Biochemist: How does a binder grip a surface where charged side chains, which favor water, lie among exposed hydrophobic ones? That is the problem on this bacterial tautomerase family protein.

The target sequence: MPLWHIYCPENAYSAEDKRALATRITDLYADVGLPRFYASIVFHELPKNSFFVGGKATNDFVRIWIDQIARATAPERRAWWLERVNTTLNPFARERGYRWEVHIDETPIDFWTIQGMKPPDPDSEAEKHWVKEDRPSAYS

The starting 90-residue minibinder: SDAAAVLDAKLRALDVAHYHEFDPSVIALVESYDAFTFTDEAAEEVMRAGRASLDRDPSLTEDQKERILMQLRRPLNVFLEAVREYKRNQ

The two are predicted to dock like this:
Amino acid sequence: MPLWHIYCPENAYSAEDKRALATRITDLYADVGLPRFYASIVFHELPKNSFFVGGKATNDFVRIWIDQIARATAPERRAWWLERVNTTLNPFARERGYRWEVHIDETPIDFWTIQGMKPPDPDSEAEKHWVKEDRPSAYS
Amino acid sequence: SDAAAVLDAKLRALDVAHYHEFDPSVIALVESYDAFTFTDEAAEEVMRAGRASLDRDPSLTEDQKERILMQLRRPLNVFLEAVREYKRNQ
Repeated sequence: MPLWHIYCPENAYSAEDKRALATRITDLYADVGLPRFYASIVFHELPKNSFFVGGKATNDFVRIWIDQIARATAPERRAWWLERVNTTLNPFARERGYRWEVHIDETPIDFWTIQGMKPPDPDSEAEKHWVKEDRPSAYS
Repeated sequence: SDAAAVLDAKLRALDVAHYHEFDPSVIALVESYDAFTFTDEAAEEVMRAGRASLDRDPSLTEDQKERILMQLRRPLNVFLEAVREYKRNQ
């Protein structure tokens, strides 16, 4: 269910970099009890003349757009999660000397389907089953 | 096996506490511990505070509370292991 769009210059990341970052992102959600298969990460590699910041073509900027299930509205909980997202990205953004920007969109859970099914309620028996199986399955 | 492992384990416990919307007092309690103060007794104190926090939410079933508490228990066990390793290597 969390979808990460990573817009980056061509050759910013090796195949190993992409695998390592995708694993770090997946662990972030698995560690709080979500099925691993909920995390999808898409790298959008762009040539210089297709990626602009401030009206200038760039080859050193990474833009991250995350869409996830809408969560609690408390500002402190949002701030914590943004910090964890930034910490997850640091080895691949800040430590690489890239300019980078992140934002999170939230989509209400009733606007999601997985294999045509509504996602199970948080912490339900169905969600536990999906965690154990690492795949979606019919539930009542 | 070092100070970074201790911090990582603590952050993972805090991730669970924030994600499941535990009371600020539970978050503050986890925040208060470090490599020198986090013990088996401290971990049980966090678990008791966590259960009390979940008990105040009438929308949670007992099964849901147990699943959430197991999600909290795991990073606390990692935290204990990281602290023991850190002390061993001092």

Structural biologist: Every structure and binding effect here is computed, not measured. Each design is compared with the parent sequence, the best one so far.

Biochemist: Weaker or stronger: the binder with R12H?

Structural biologist: Weaker, by prediction. In binder helix 1, Arg12 forms a salt bridge with target Asp31. The variant cannot be placed reliably, but a shorter, mostly neutral histidine probably gives up that pairing.

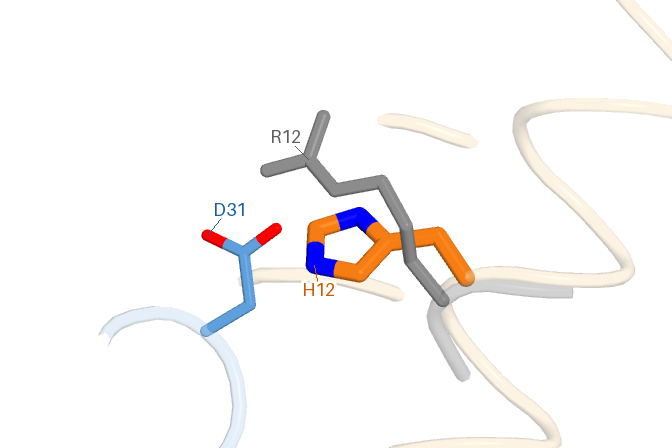
R12H overlaid on the parent pose near target Asp31, with the old side chain gray, the new one orange and the target blue. Dashes in these pictures mark polar contacts in a single prediction; the discussion ignores those that don't recur across predictions.

Biochemist: Tell me whether a design with D15Y, P24K and R67L binds better or worse than the parent sequence.

Structural biologist: Worse, as modelled, with no dependable pose. Binder Asp15 pairs with target Arg84, and binder Arg67 with target Glu125, while binder Pro24 has no lasting partner. Losing those charges may hurt, though the effects are entangled.

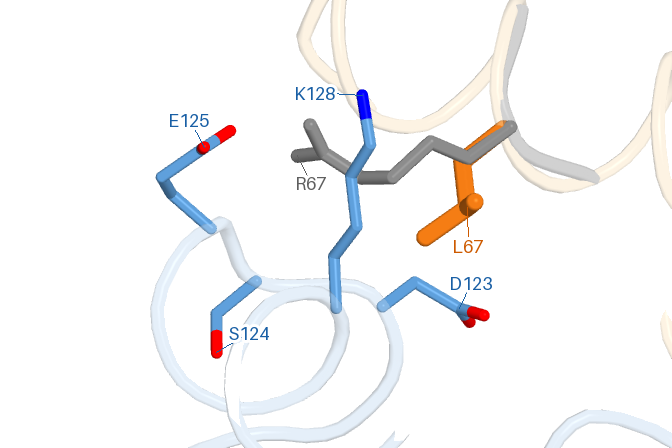
R67L overlaid on the parent pose near target Asp123, Ser124, Glu125 and Lys128.

Biochemist: Suppose Q71L goes in. What happens?

Structural biologist: Predicted binding decreases. Gln71, in binder helix 4, only grazes target Asp31, Val32 and Gly33. The variant's placement is uncertain, and these contacts don't explain the drop.

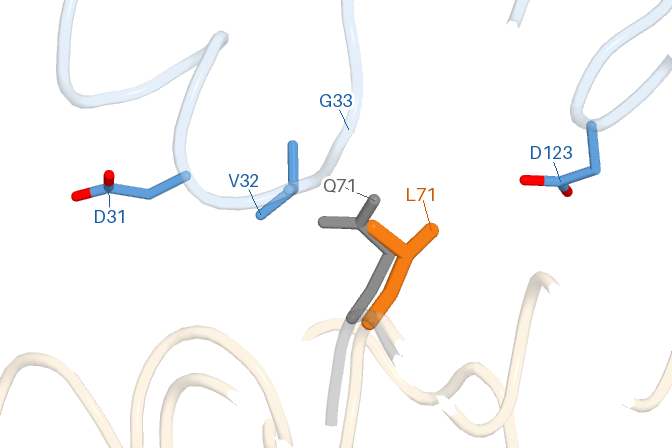
Q71L overlaid on the parent pose near target Asp31, Val32 and Gly33.

Biochemist: True or false: V16L outperforms the parent sequence.

Structural biologist: False, it is expected to underperform. Binder Val16 brushes target Asp31 and Val32. Leucine might crowd them, but there is no trustworthy pose to check.

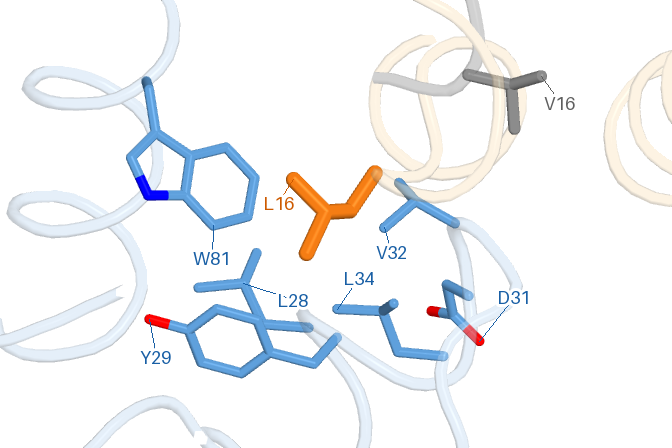
V16L overlaid on the parent pose near target Leu28, Asp31 and Val32.

Biochemist: Does a design with D15L, H20N and E21W retain, exceed or fall short of the parent's binding?

Structural biologist: It falls short in the prediction, its placement unresolved. Leucine cannot keep binder Asp15's salt bridge. The other swaps may disturb hydrogen bonds from binder His20 to target Val32's backbone, and from binder Glu21's backbone to target Arg77. No single swap can be blamed.

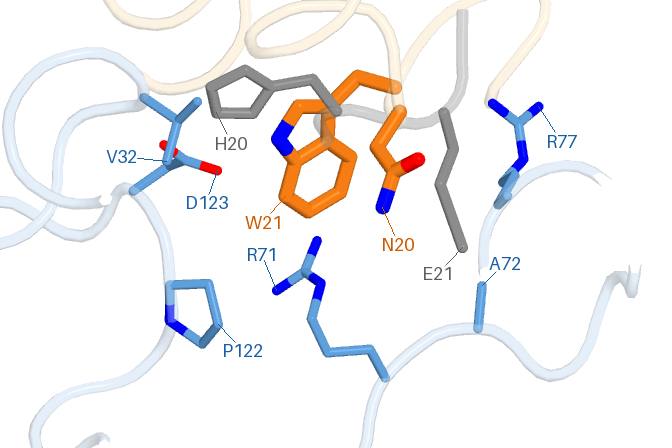
H20N and E21W overlaid on the parent pose near target Val32, Arg71 and Arg77.

Biochemist: Is the binder weaker or stronger with P24N, I68K and Q71H?

Structural biologist: Weaker, in the model, and it cannot be positioned with certainty. Binder Ile68 rests on target Asp123, whereas binder Pro24 and Gln71 have little or no contact. Lysine might disturb that packing despite its complementary charge, but any of the swaps could be responsible.

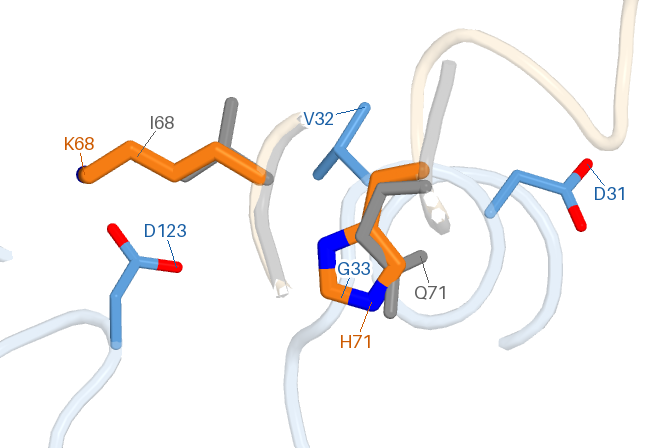
Q71H and I68K overlaid on the parent pose near target Asp31, Val32, Gly33 and Asp123.

Biochemist: Does the F22D design bind better or worse than the parent sequence?

Structural biologist: Worse, as computed, and without a clear pose. Binder Phe22 hydrogen-bonds to target Arg77 through its backbone, so the ring may matter indirectly, by shaping its loop.

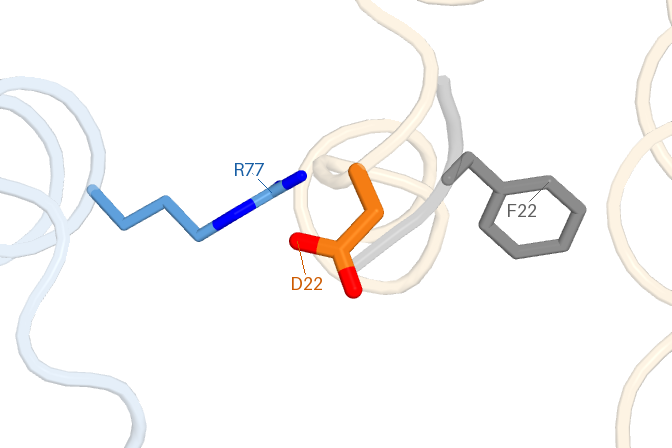
F22D overlaid on the parent pose near target Arg77.

Biochemist: What happens with D15Y alone?

Structural biologist: Predicted binding decreases. Binder Asp15 hydrogen-bonds to target Trp80 besides pairing with target Arg84. No reliable pose emerges; neutral tyrosine may be too bulky for this spot.

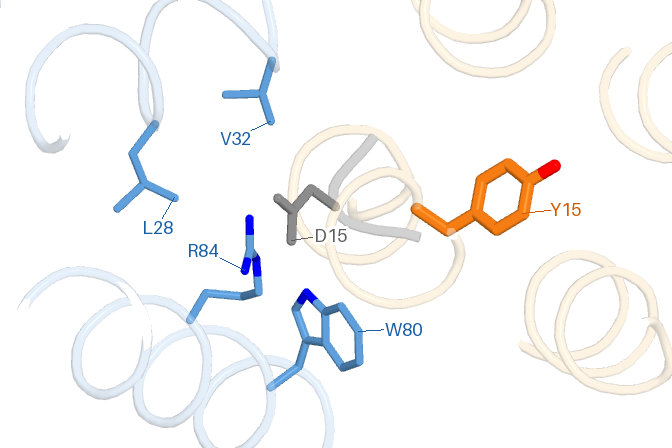
D15Y overlaid on the parent pose near target Trp80 and Arg84.

Biochemist: True or false: D15S, E21G and P75M together beat the parent sequence.

Structural biologist: True, by a large predicted margin, and this becomes the parent sequence. Binder Ser15 rests against target Trp80 and hydrogen-bonds to target Arg84. Binder Gly21 only skims target Arg77, losing the backbone hydrogen bond. Binder Met75 reaches target Asp31, where proline made no consistent contact. Added packing or a freer backbone could help, but the credit belongs to the set.

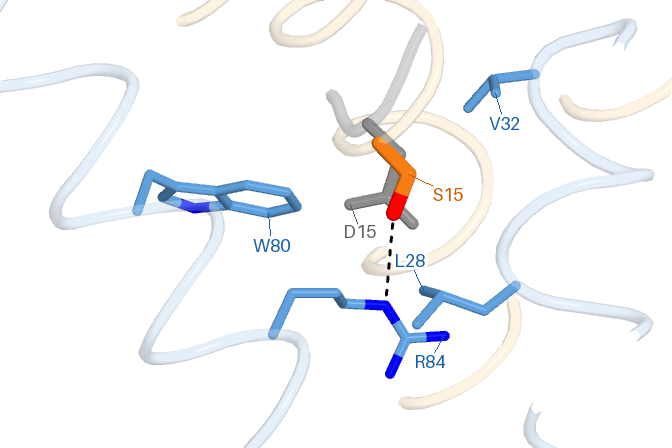
D15S beside target Leu28, Val32, Trp80 and Arg84.

Biochemist: Does L14I retain, exceed or fall short of this parent's binding?

Structural biologist: It is modelled as falling far short. Both side chains lie against target Trp80, so the contacts alone don't explain it. Isoleucine branches nearer the backbone, which may suit the helix or the ring less well.

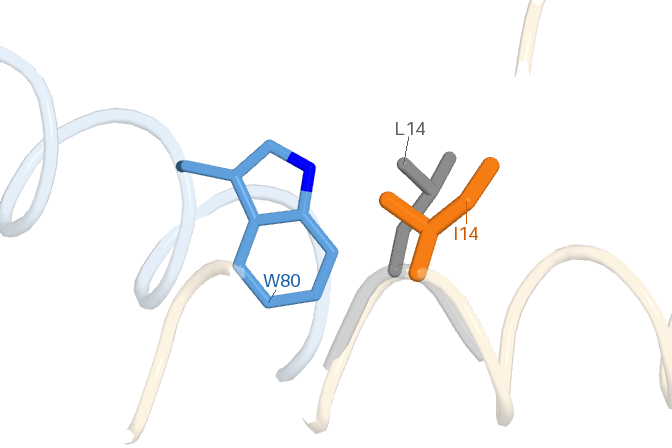
L14I beside target Trp80.

Biochemist: Weaker or stronger: the binder with L11W?

Structural biologist: Weaker, by prediction. Binder Leu11 lightly touches target Trp80, Arg84 and Thr87, whereas tryptophan presses against target Trp80, Glu83 and Arg84. Accommodating the large ring may cost more than the added contact returns.

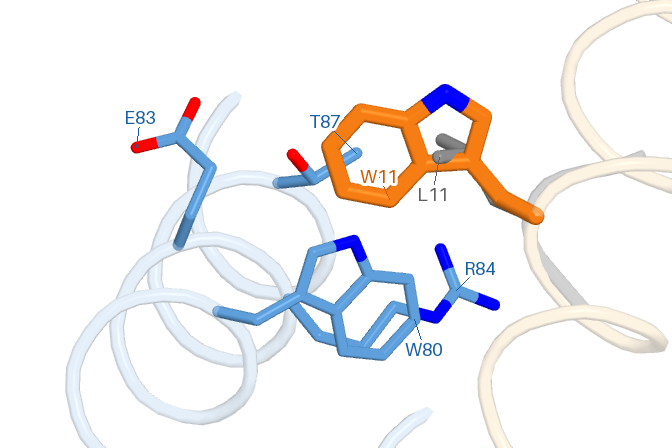
L11W beside target Trp80, Glu83, Arg84 and Thr87.

Biochemist: Tell me whether the current parent sequence binds better or worse with Q71L.

Structural biologist: Better, as computed, and the swap is carried forward. Binder Gln71 now sits against target Val32 and Gly33; leucine contacts that glycine and is plausibly easier to bury than an amide. Elsewhere, binder Asp8 gains a salt bridge with target Arg24 and binder Leu11 meets target Thr87, although binder Asp63 nears the similarly charged target Glu125. This swap is predicted to hurt the starting design, so background matters.

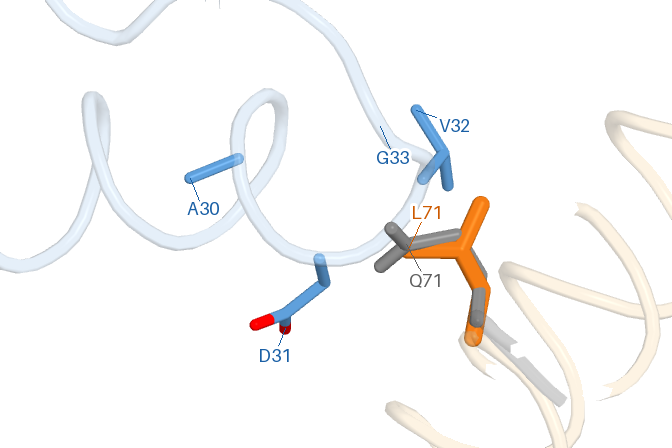
Q71L beside target Ala30, Asp31, Val32 and Gly33.

Biochemist: Suppose D8G comes in. What happens to binding?

Structural biologist: It drops sharply, in the model. Binder Asp8 forms salt bridges with target Arg24 and Arg84, while glycine holds neither, and binder Leu11 loses target Thr87. Glycine may also loosen the helix.

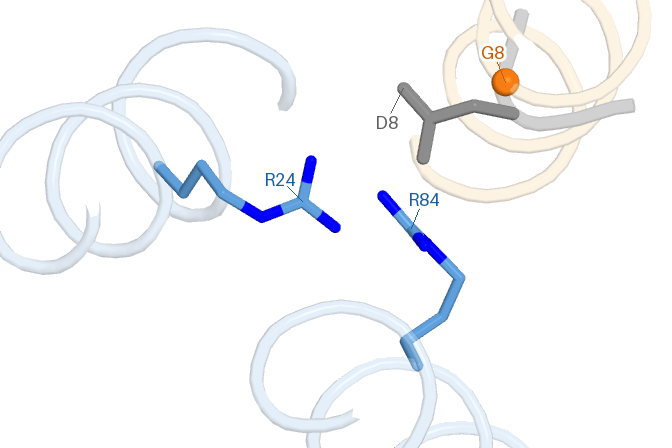
D8G beside target Arg24 and Arg84.

Biochemist: True or false: S15D, which puts the aspartate back, outperforms the parent sequence.

Structural biologist: False, the predictions roughly tie, so serine remains. Binder Asp15 regains its bonds to target Trp80 and Arg84, but sits near negative target Asp31, and binder Asp8 loses its salt bridges. The gains and losses seem to cancel, which suggests serine alone doesn't account for the earlier leap.

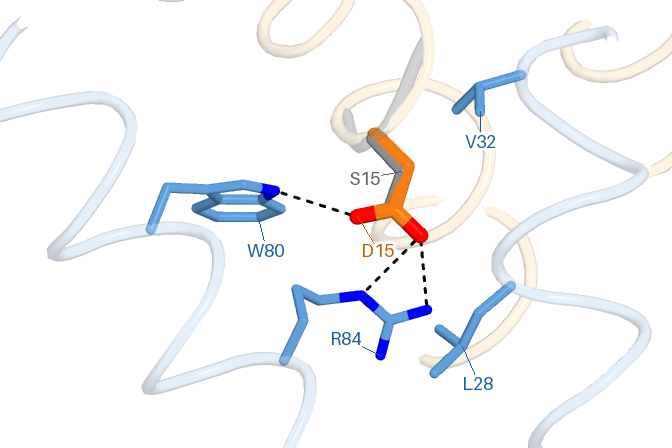
S15D beside target Leu28, Val32, Trp80 and Arg84.

Biochemist: Does M75A retain, exceed or fall short of the parent's binding?

Structural biologist: It roughly retains it, as modelled. Alanine gives up binder Met75's contact with target Asp31, so that packing looks dispensable. The links from binder Asp8 to target Arg84 and binder Phe22 to target Arg77 also go. Methionine stays.

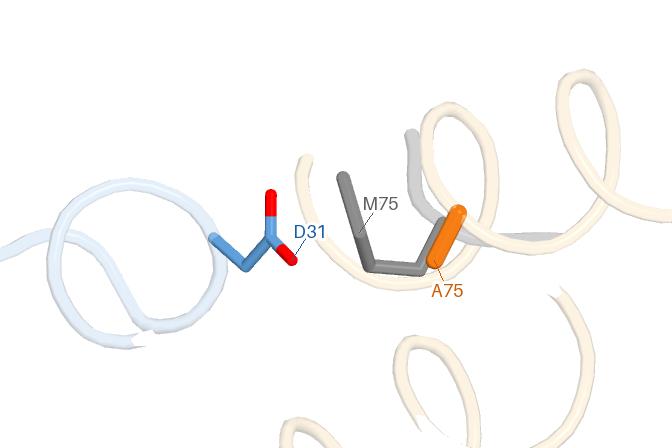
M75A beside target Asp31.

Biochemist: Weaker or stronger with I27Y?

Structural biologist: Neither; predicted binding is about level, and the swap is not adopted. Ile27, in binder helix 2, scarcely reaches target Arg77, and tyrosine finds no lasting partner. The position seems peripheral.

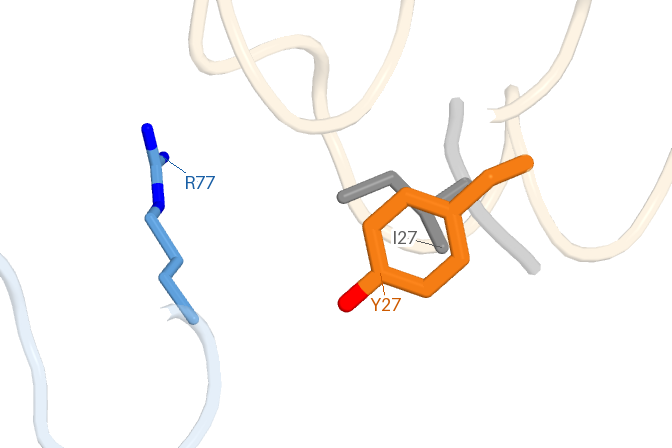
I27Y beside target Arg77.

Biochemist: Does the R67W design bind the target better or worse than the parent sequence?

Structural biologist: Better, by prediction, and it becomes the parent sequence. Binder Arg67, by now paired with target Asp123 and Glu127, gives way to a ring lying on target Lys128 and Val131. Covering valine and lysine's hydrocarbon stem may be worth more than exposed salt bridges. Binder His18 also gains a hydrogen bond to target Trp80, while binder Asp8 and Phe22 lose their bonds to target Arg84 and Arg77, respectively.

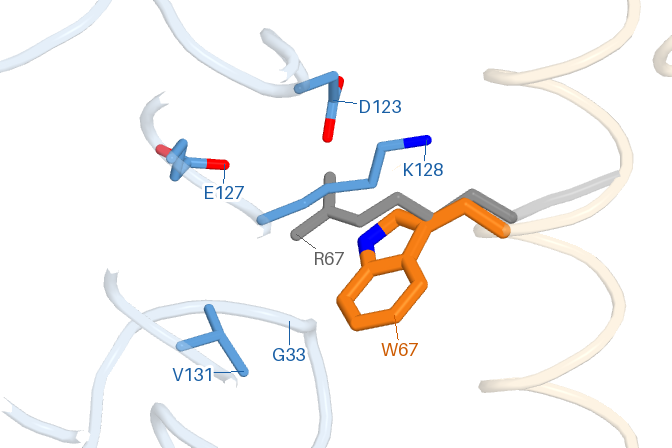
R67W beside target Asp123, Glu127, Lys128 and Val131.

Biochemist: What happens if S15G is introduced?

Structural biologist: Computed binding decreases greatly. Binder Ser15 touches target Trp80 and hydrogen-bonds to target Arg84. With glycine the pose shifts, leaving that position just grazing target Glu95, and binder His18 loses its bond to target Trp80. A small polar side chain here probably helps position the helix.

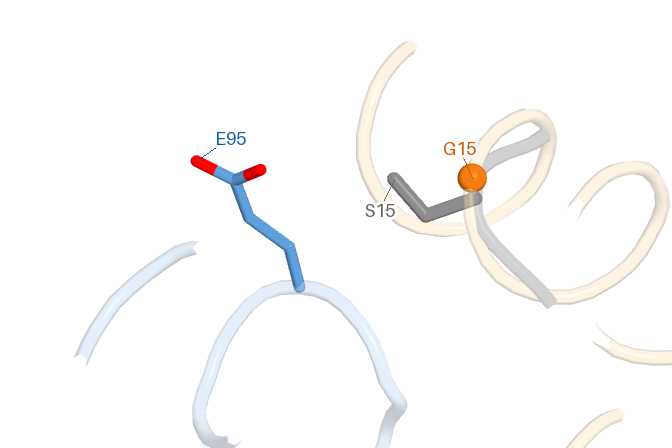
S15G near target Glu95, with the parent binder overlaid on the new pose.

Biochemist: Which design comes out best overall?

Structural biologist: The one carrying D15S, E21G, R67W, Q71L and P75M. It is predicted to bind far better than the start, with a confidently modelled interface.

Its sequence: SDAAAVLDAKLRALSVAHYHGFDPSVIALVESYDAFTFTDEAAEEVMRAGRASLDRDPSLTEDQKEWILMLLRRMLNVFLEAVREYKRNQ

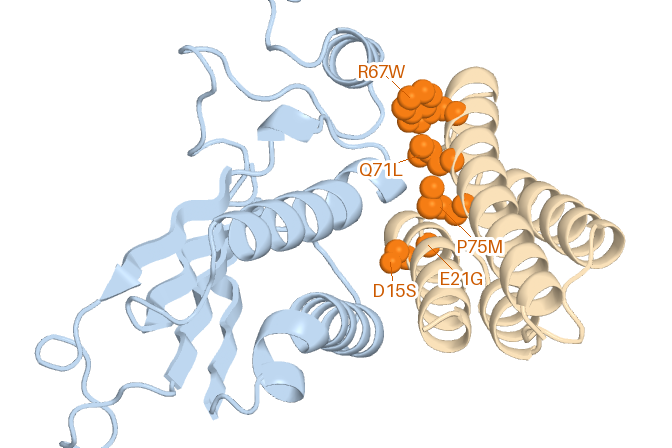
The final complex, with the target pale blue, the binder pale orange and side chains that differ from the start as orange spheres.

Biochemist: So what does this target want from a binder?

Structural biologist: On binder helix 1, the predictions favor complementary charges: Asp8 facing target Arg24, and Arg12 facing target Asp31. They favor leucine at binder positions 11 and 14, and a small polar residue, serine or aspartate, at 15, along the target helix bearing Trp80, Arg84 and Thr87. Binder His18, Tyr19 and His20 add contacts around target Trp80 and Val32, though no swap isolates their worth.

On binder helix 4, they favor tryptophan at 67 against target Lys128 and Val131, and leucine at 71 over target Val32 and Gly33, the leucine helping only after the swaps at binder positions 15, 21 and 75. Binder positions 27 and 75 look tolerant.

In the binder, the predictions argue against glycine at 8 or 15, tryptophan at 11, histidine at 12, tyrosine at 15 and aspartate at 22, and even against the mild-looking swaps to isoleucine at 14 and leucine at 16.